# Shaping a minibinder against adenylate kinase

Our target is adenylate kinase from Corynebacterium glutamicum, an enzyme that transfers phosphate between adenine nucleotides. The site spans several helices and their neighbouring loops, mixing charged and hydrophobic side chains.

Here is the target: MRLVLLGPPGAGKGTQAAILSEKLGIPHISTGDLFRANIGEGTPLGIEAKQYIDAGKLVPTDVTARMVASRLAESDAAEGFLLDGFPRTVEQADILANLLSEAGQTLDGVVNYQVSEDVVVERMLSRGRADDNEETIRTRLGVYRDETAPLIDHYGDKIINIEAEGEVEEINARTLKALGK

And here is our starting binder, 67 residues long: MEELKKLAKQYWAAKTVKEKLKYAKKLVDELVKIELKVHKDKELKGKYDKKAYIEYWDDVIAELKKQ

The predicted pose of the binder on its target:
């Protein structure tokens, strides 16, 4: 089963992804983890990314796309995956579709975790994360919403909307039911 | 972008967990400001991966808090 996960920061997407990965027997692949692994292992892409990060420069989106392509080519991703943090644009969605098509594959769905902005703000403030300023949190949520709207339109009927408020187990059961499990 | 470069230098020069944590949090705040600017700039929109960059520093902060 090949899935993309969408959800704003603070939606609990990572917790759901860990549970889904174990229950479905497929790897959770996140762009943050890809950056960390490539940098820590000193891969050519990791060296390239680190040069931008260490200099305080923005990392080009092409670097991220190439890290994803490399990861999806690994054998443990051959039978499926949960992809998190990519795509974030329609251009990246087309890149992913091309990668899968070259392997005779398609996405099975795009899980979109929905949560109210106020719930996310409350949750992120209570956890004391680096972005625990309400203004900063709401700014990040606004940018997320603006970037994700075209992506949701692009994916159309592949979008699986999941209400991500309530108990972790209830949200996970809701997700599995929507996936036909 | 000059503030992001300055903060990166300060982070790497810092010698204590407390100081590293201070600058890592400031780096996230600055990246959020830059994210909004880039999002509104037609020529820059979509060219840079700001979210993975923010996630990288969020992970650094989480690891520092464990020390």
């Amino acid at each position: 089963m090949r899935l993309v996960l969408l959800g704003p920061p603070g939606a609990g997407k990572g917790t759901q992804a860990a549970i889904l990965s174990e229950k479905l027997g497929i790897p959770h692949i996140s762009t943050g983890d890809l950056f960390r692994a490539n940098i820590g292992e000193g891969t050519p892409l990791g060296i390239e990314a680190k040069q931008y990060i260490d200099a305080g420069k923005l990392v080009p989106t092409d670097v991220t796309a190439r890290m994803v392509a490399s990861r999806l080519a690994e054998s443990d991703a051959a039978e499926g995956f949960l992809l998190d943090g990519f795509p974030r644009t329609v251009e990246q969605a087309d890149i992913l579709a091309n990668l899968l098509s070259e392997a005779g594959q398609t996405l099975d769905g795009v899980v979109n975790y929905q949560v109210s902005e106020d719930v996310v703000v409350e949750r992120m403030l209570s956890r004391g994360r680096a972005d625990d300023n309400e203004e900063t949190i709401r700014t990040r949520l606004g940018v997320y919403r603006d970037e994700t709207a075209p992506l949701i339109d692009h994916y159309g009927d592949k979008i699986i909307n999941i209400e991500a408020e309530g108990e972790v187990e209830e949200i996970n059961a809701r997700t599995l039911k929507a996936l036909g499990k | 972008m000059e503030e992001l470069k300055k903060l990166a230098k300060q982070y790497w020069a810092a010698k204590t967990v407390k100081e590293k944590l201070k600058y890592a949090k400031k780096l996230v705040d600055e990246l959020v400001k830059i994210e909004l600017k880039v999002h509104k700039d037609k020529e820059l929109k979509g060219k840079y991966d700001k979210k993975a960059y923010i996630e990288y520093w969020d992970d650094v902060i989480a690891e520092l808090k464990k020390q």

Every structure and binding outcome here is computed, not measured. We build each mutant on the best design so far, the template, and compare it with that design.

## p.Lys5Glu and p.Tyr53Gln

With these two mutations, affinity will probably increase a great deal. The starting binder has no reliable placement on the target, so we have no old contacts to compare. Now Glu5, in the binder's first helix, rests against target Lys57. Gln53, in its third helix, touches target Ile53 and Val59 and hydrogen-bonds to the backbone of Lys57 and Val59. An amide suits exposed backbone, and an acid suits a neighbouring lysine, but we cannot divide the credit. This becomes our template.

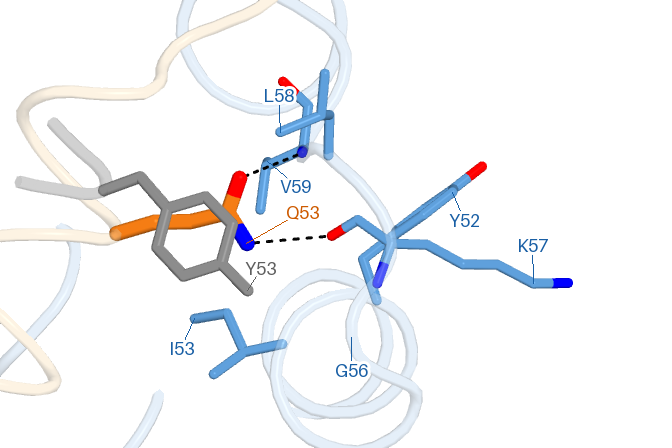
Here is p.Tyr53Gln by target Ile53, Lys57 and Val59, with the old side chain gray, the new one orange and the target's residues blue. Here and below, any dashes link polar atoms that lie close in one sampled model; only those that persist from model to model count as bonds in the text.

## p.Glu5Tyr, p.Leu36Thr and p.His39Gly

Think of this trio as a downgrade to predicted binding. Tyr5 loses touch with target Lys57. In the binder's second helix, Leu36 sits against target Thr139, which Thr36 only grazes. Gly39 gives up histidine's packing against target Val143 and Asp146, along with its hydrogen bond to the latter. Any of these losses could matter, and we keep the template.

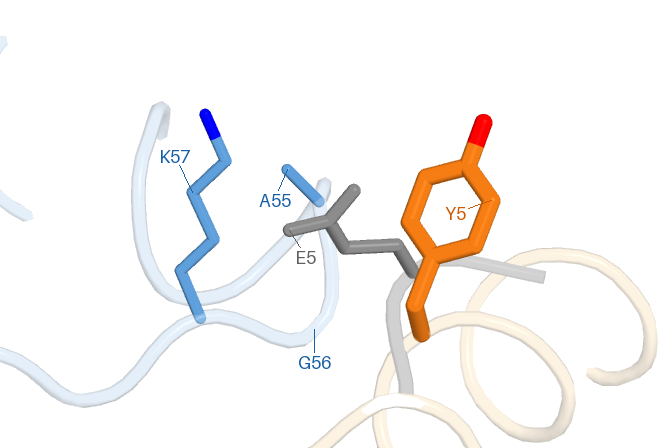
The p.Glu5Tyr mutation appears beside target Ala55, Gly56 and Lys57.

## p.Asp59Tyr

If I had to sum up the prediction for p.Asp59Tyr, it'd be slightly better. This third-helix position trades a salt bridge with target Arg36 for packing against it, plausibly because an aromatic ring lies well along arginine. Other contacts shift too, including a new salt bridge from binder Lys51 to target Glu147. We carry Tyr59 forward.

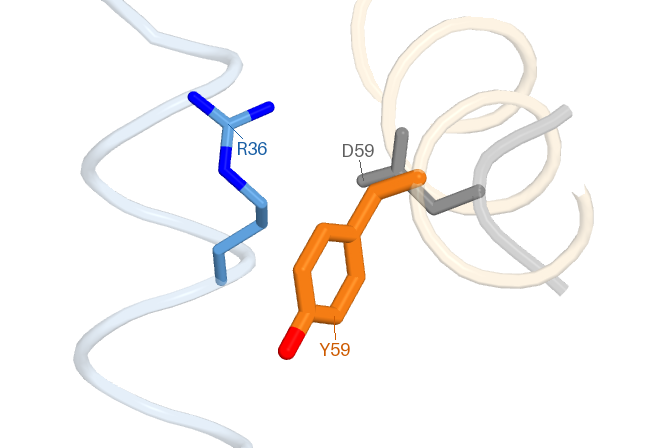
The p.Asp59Tyr mutation is shown with target Arg36.

## p.Glu5Lys, p.Gln53Leu and p.Tyr59Trp

Make these three mutations, and affinity will probably decrease. Leu53 still touches target Ile53 and Val59, but its hydrocarbon side chain cannot supply glutamine's hydrogen bonds to the target backbone. Lys5 brings a positive charge against target Lys57, while Trp59 preserves the contact with target Arg36. I suspect the missing hydrogen bonds, though this mutant does not isolate them. The template stands.

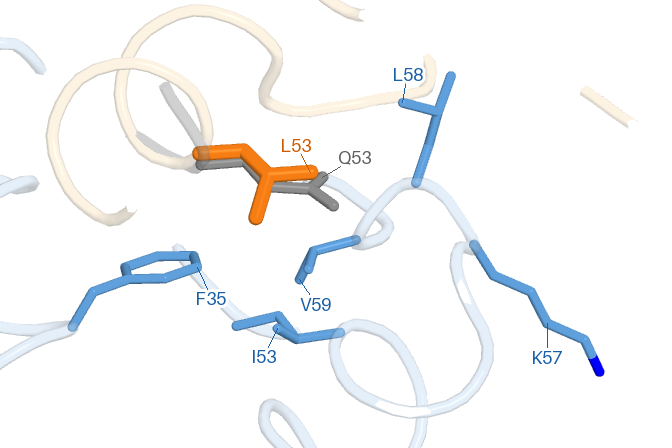
Here is p.Gln53Leu among target Ile53, Lys57, Leu58 and Val59.

## p.His39Leu, p.Tyr56Met and p.Tyr59Asp

Think of this set as a large downgrade to modelled binding. Leu39 stays against target Val143 and Asp146 but lacks histidine's hydrogen bond. In the third helix, Tyr56 spans target Arg36, Ile39 and Ile53, whereas methionine reaches only Arg36. Asp59 returns to its earlier salt bridge. Uncovering the isoleucines may be costly, but the effects are entangled, and we keep none of these mutations.

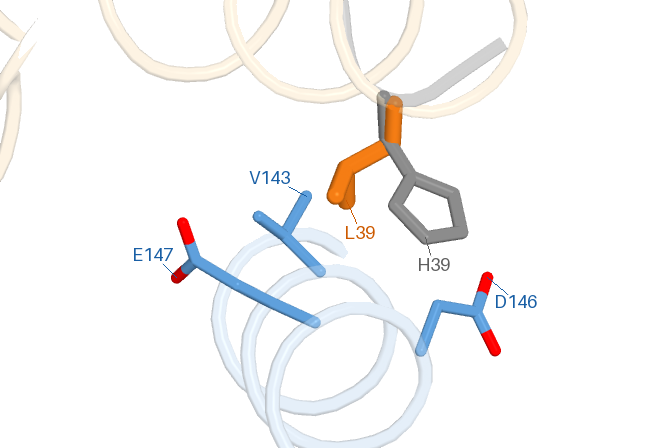
With the old binder laid onto the new pose, p.His39Leu appears by target Val143, Asp146 and Glu147.

## p.Leu36Ala

In a word, the prediction for p.Leu36Ala is worse. Leucine reaches from the second helix to target Thr139 and Arg140; alanine merely brushes Thr139 and Val143. Threonine falls short in the same way, suggesting that this position needs hydrophobic reach. Leu36 stays.

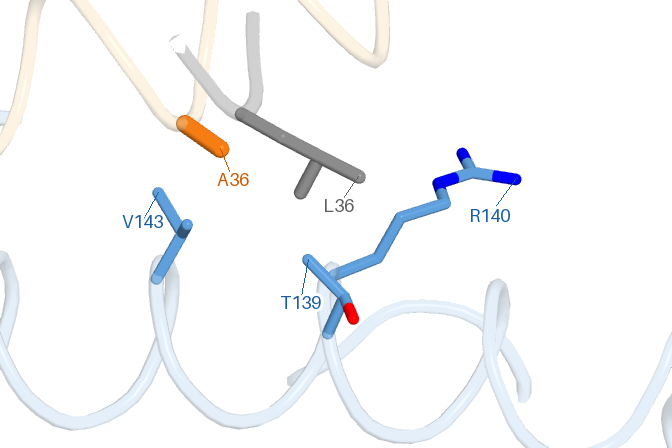
The p.Leu36Ala mutation faces target Thr139, Arg140 and Val143.

## p.Leu4Tyr

With p.Leu4Tyr, affinity will probably fall sharply. Both side chains lie against target Gly56 and Lys57, so the local contacts of this first-helix position do not explain it. Elsewhere, binder Tyr48 and Gln53 lose their packing with target Val59. Perhaps the bulkier ring disturbs how the binder seats along that loop. We retain Leu4.

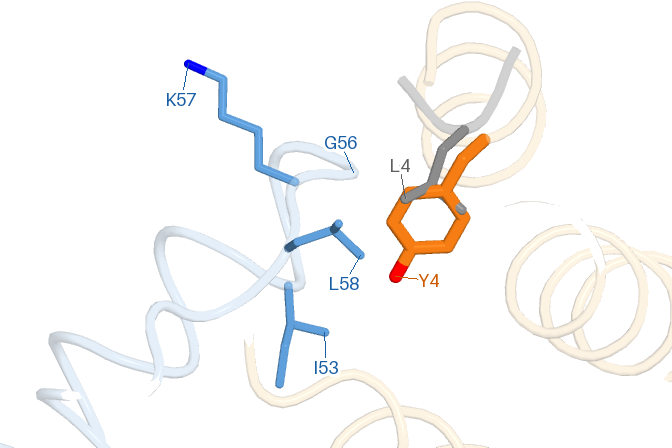
Here is p.Leu4Tyr alongside target Gly56, Lys57 and Leu58.

## p.Glu35Gln, p.Lys51Glu and p.Asp58Glu

Think of this combination as a slight upgrade to predicted binding. In the second helix, Gln35 meets target Val143, where glutamate has no lasting contact. In the third, Lys51 pairs with target Glu147 but sits near the positive Arg88; Glu51 instead rests against Arg88 and forms a salt bridge with target Arg140. Lengthening the acid at binder position 58 moves its salt bridge from target Arg129 to Arg140. Better charge matching is a reasonable interpretation, and all three enter the template together.

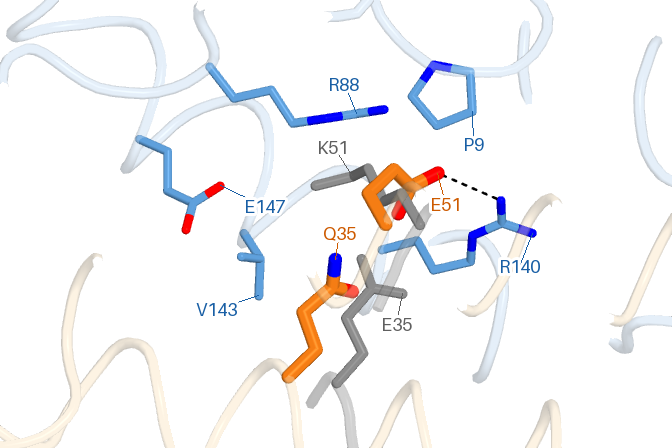
Both p.Lys51Glu and p.Glu35Gln are shown with target Arg88, Arg140, Val143 and Glu147.

## p.Glu5Tyr

If I had one word for the computed effect of p.Glu5Tyr alone, it'd be worse. Glutamate lies against target Lys57, while tyrosine only skims Ala55 and Gly56. The ring apparently offers little to replace that contact or the complementary charge. We keep Glu5.

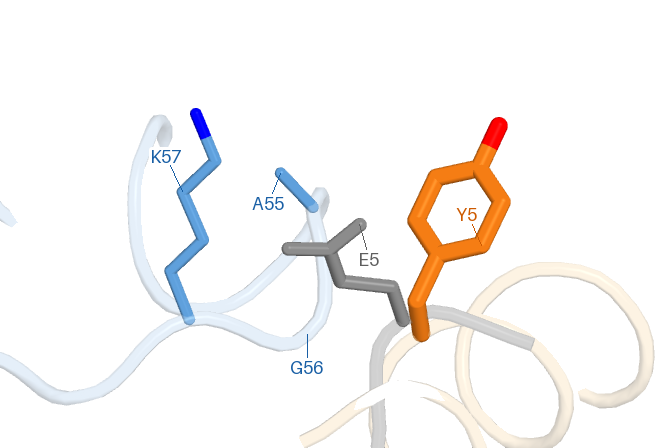
Target Ala55, Gly56 and Lys57 are drawn around p.Glu5Tyr.

## p.Asp49Met

Introduce p.Asp49Met, and affinity will probably decrease. Asp49, in the loop before the binder's third helix, hydrogen-bonds to target Thr64 and forms a salt bridge with Arg88. Methionine loses both, although it keeps the backbone pairing with target Val59 and touches Thr61 and Thr64. Binder residues 46 to 48 also lose their backbone hydrogen bonds to target Thr61, so aspartate may help position the whole loop. It stays.

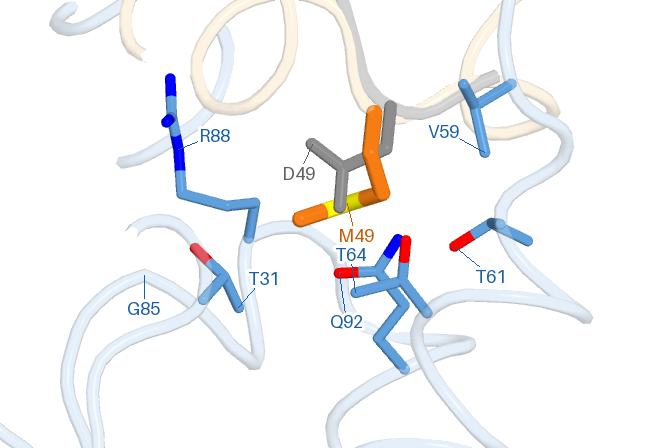
Here is p.Asp49Met among target Val59, Thr61, Thr64 and Arg88.

## p.Lys50Val

Think of p.Lys50Val as a major upgrade to predicted binding. At the start of the third helix, we give up a salt bridge with target Glu147 for a valine that scarcely reaches target Leu58. Those contacts do not explain the gain. Removing a flexible positive charge near an arginine-rich site might help, but that is conjecture. Val50 joins the template.

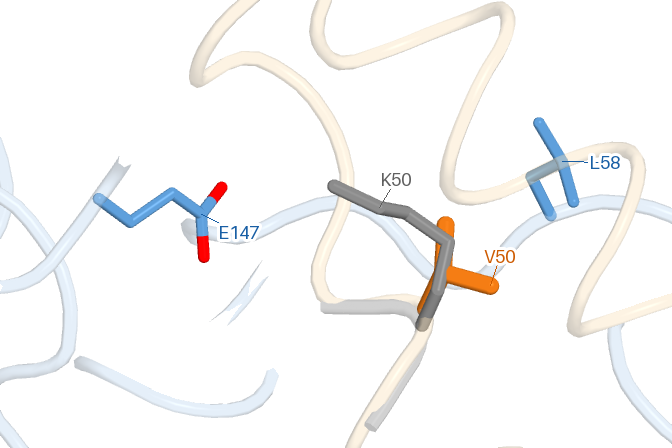
The p.Lys50Val mutation appears with target Leu58 and Glu147.

## p.Asp49Leu

Summed up briefly, the prediction for p.Asp49Leu is slightly worse. Leucine nestles against target Thr31, Thr64 and Arg88, but the hydrogen bonds to Val59 and Thr64 disappear, as does the salt bridge to Arg88. As with methionine, hydrophobic contact seems not to repay the lost polar interactions fully. We keep Asp49.

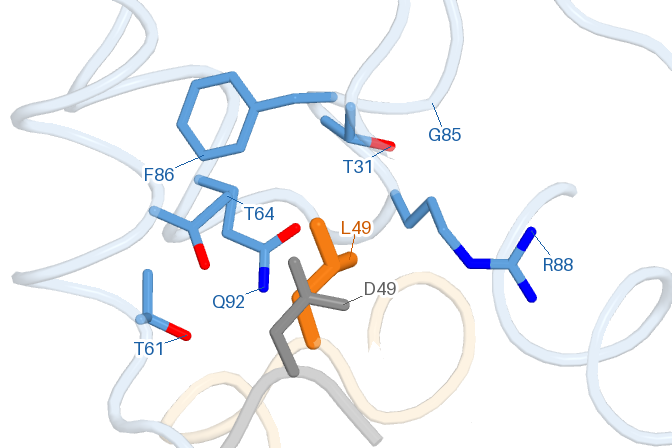
Target Thr31, Thr64 and Arg88 are drawn around p.Asp49Leu.

## p.His39Leu

With p.His39Leu alone, affinity will probably decrease. Both residues touch target Val143 and Asp146, and histidine shows no hydrogen bond in this template, so the local contacts leave the result unexplained. A polar ring may suit the neighbouring acid better, and binder Val32 also loses contact with target Thr139 and Arg140. His39 remains.

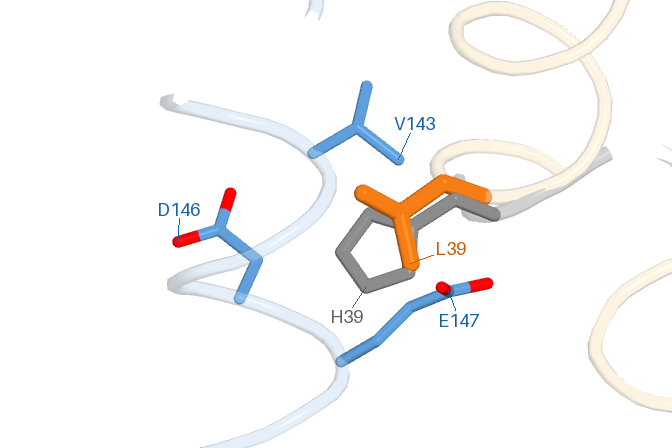
Here is p.His39Leu beside target Val143, Asp146 and Glu147.

## p.Glu51Lys

Think of p.Glu51Lys as a downgrade to expected binding. The reversal removes the salt bridge with target Arg140 and places a positive charge near target Lys13 and Arg88. Because position 51 changes alone this time, we have firmer grounds to infer that its negative charge helps. Glu51 stays.

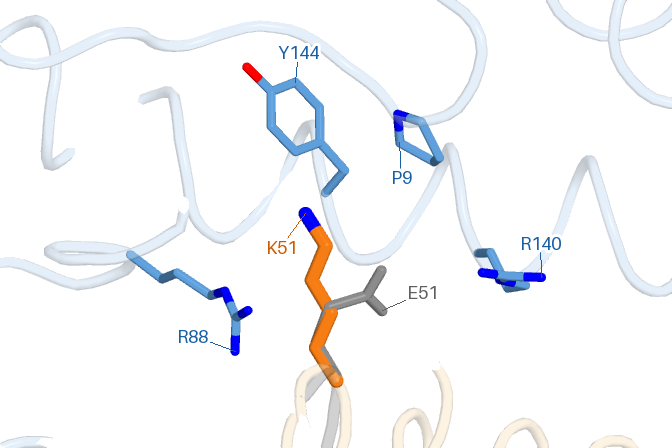
The p.Glu51Lys mutation is shown with target Pro9, Arg88 and Arg140.

## p.Gln35Asp and p.Ile54Asp

My one-word summary of the prediction for this pair is worse. Asp35 loses glutamine's contact with target Val143 and sits near another acid, target Glu147. In the third helix, Ile54 leans on target Arg140, which aspartate hardly reaches. Either change could be responsible, but notice that a nearby arginine does not guarantee an acid a salt bridge. The template is unchanged.

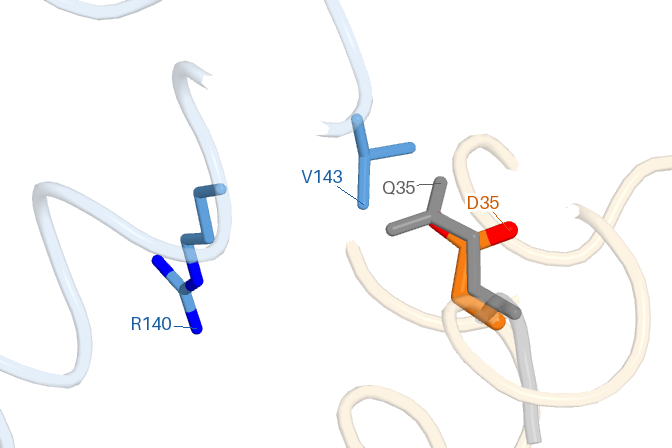
Here is p.Gln35Asp near target Arg140 and Val143.

## What this target wants from a binder

The best design overall carries p.Lys5Glu, p.Glu35Gln, p.Lys50Val, p.Lys51Glu, p.Tyr53Gln, p.Asp58Glu and p.Asp59Tyr. Its predicted binding is far better than the start's, and its interface is confidently modelled.

Here is its sequence: MEELEKLAKQYWAAKTVKEKLKYAKKLVDELVKIQLKVHKDKELKGKYDVEAQIEYWEYVIAELKKQ

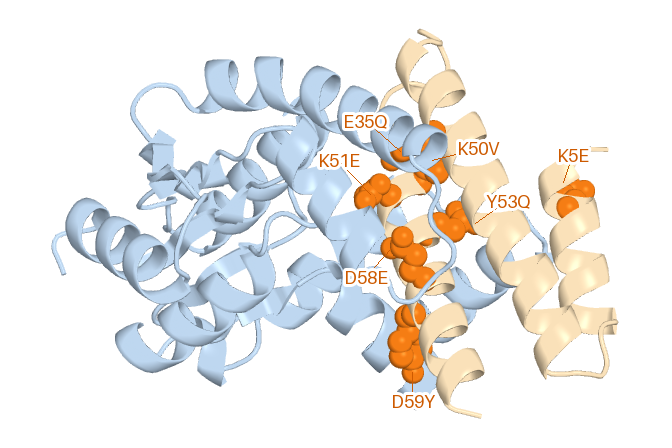
The whole complex shows the target in pale blue and the binder in pale orange, with side chains that differ from the start as orange spheres.

Along the target's stretch from Gly56 to Thr61, the predictions favor leucine at binder position 4, glutamate at 5, and hydrogen bonds from Gln53 and the binder's loop backbone. Facing target Arg88 and Arg140, they favor acids at binder positions 49 and 51, with valine strongly preferred to lysine between them.

Against the target helix bearing Thr139 and Val143, they favor the reach of binder Leu36, the polar ring of His39 and the neutral Gln35. Around target Arg36 and Ile39, they favor tyrosines at binder positions 59 and 56. The cases for Gln35, Gln53 and Tyr56, like those for Ile54 and Glu58, rest on combined mutations and are less certain.

The predictions discourage tyrosine at binder positions 4 and 5, a short side chain at 36, hydrophobic replacements at 39 and 49, and lysine at 50 or 51.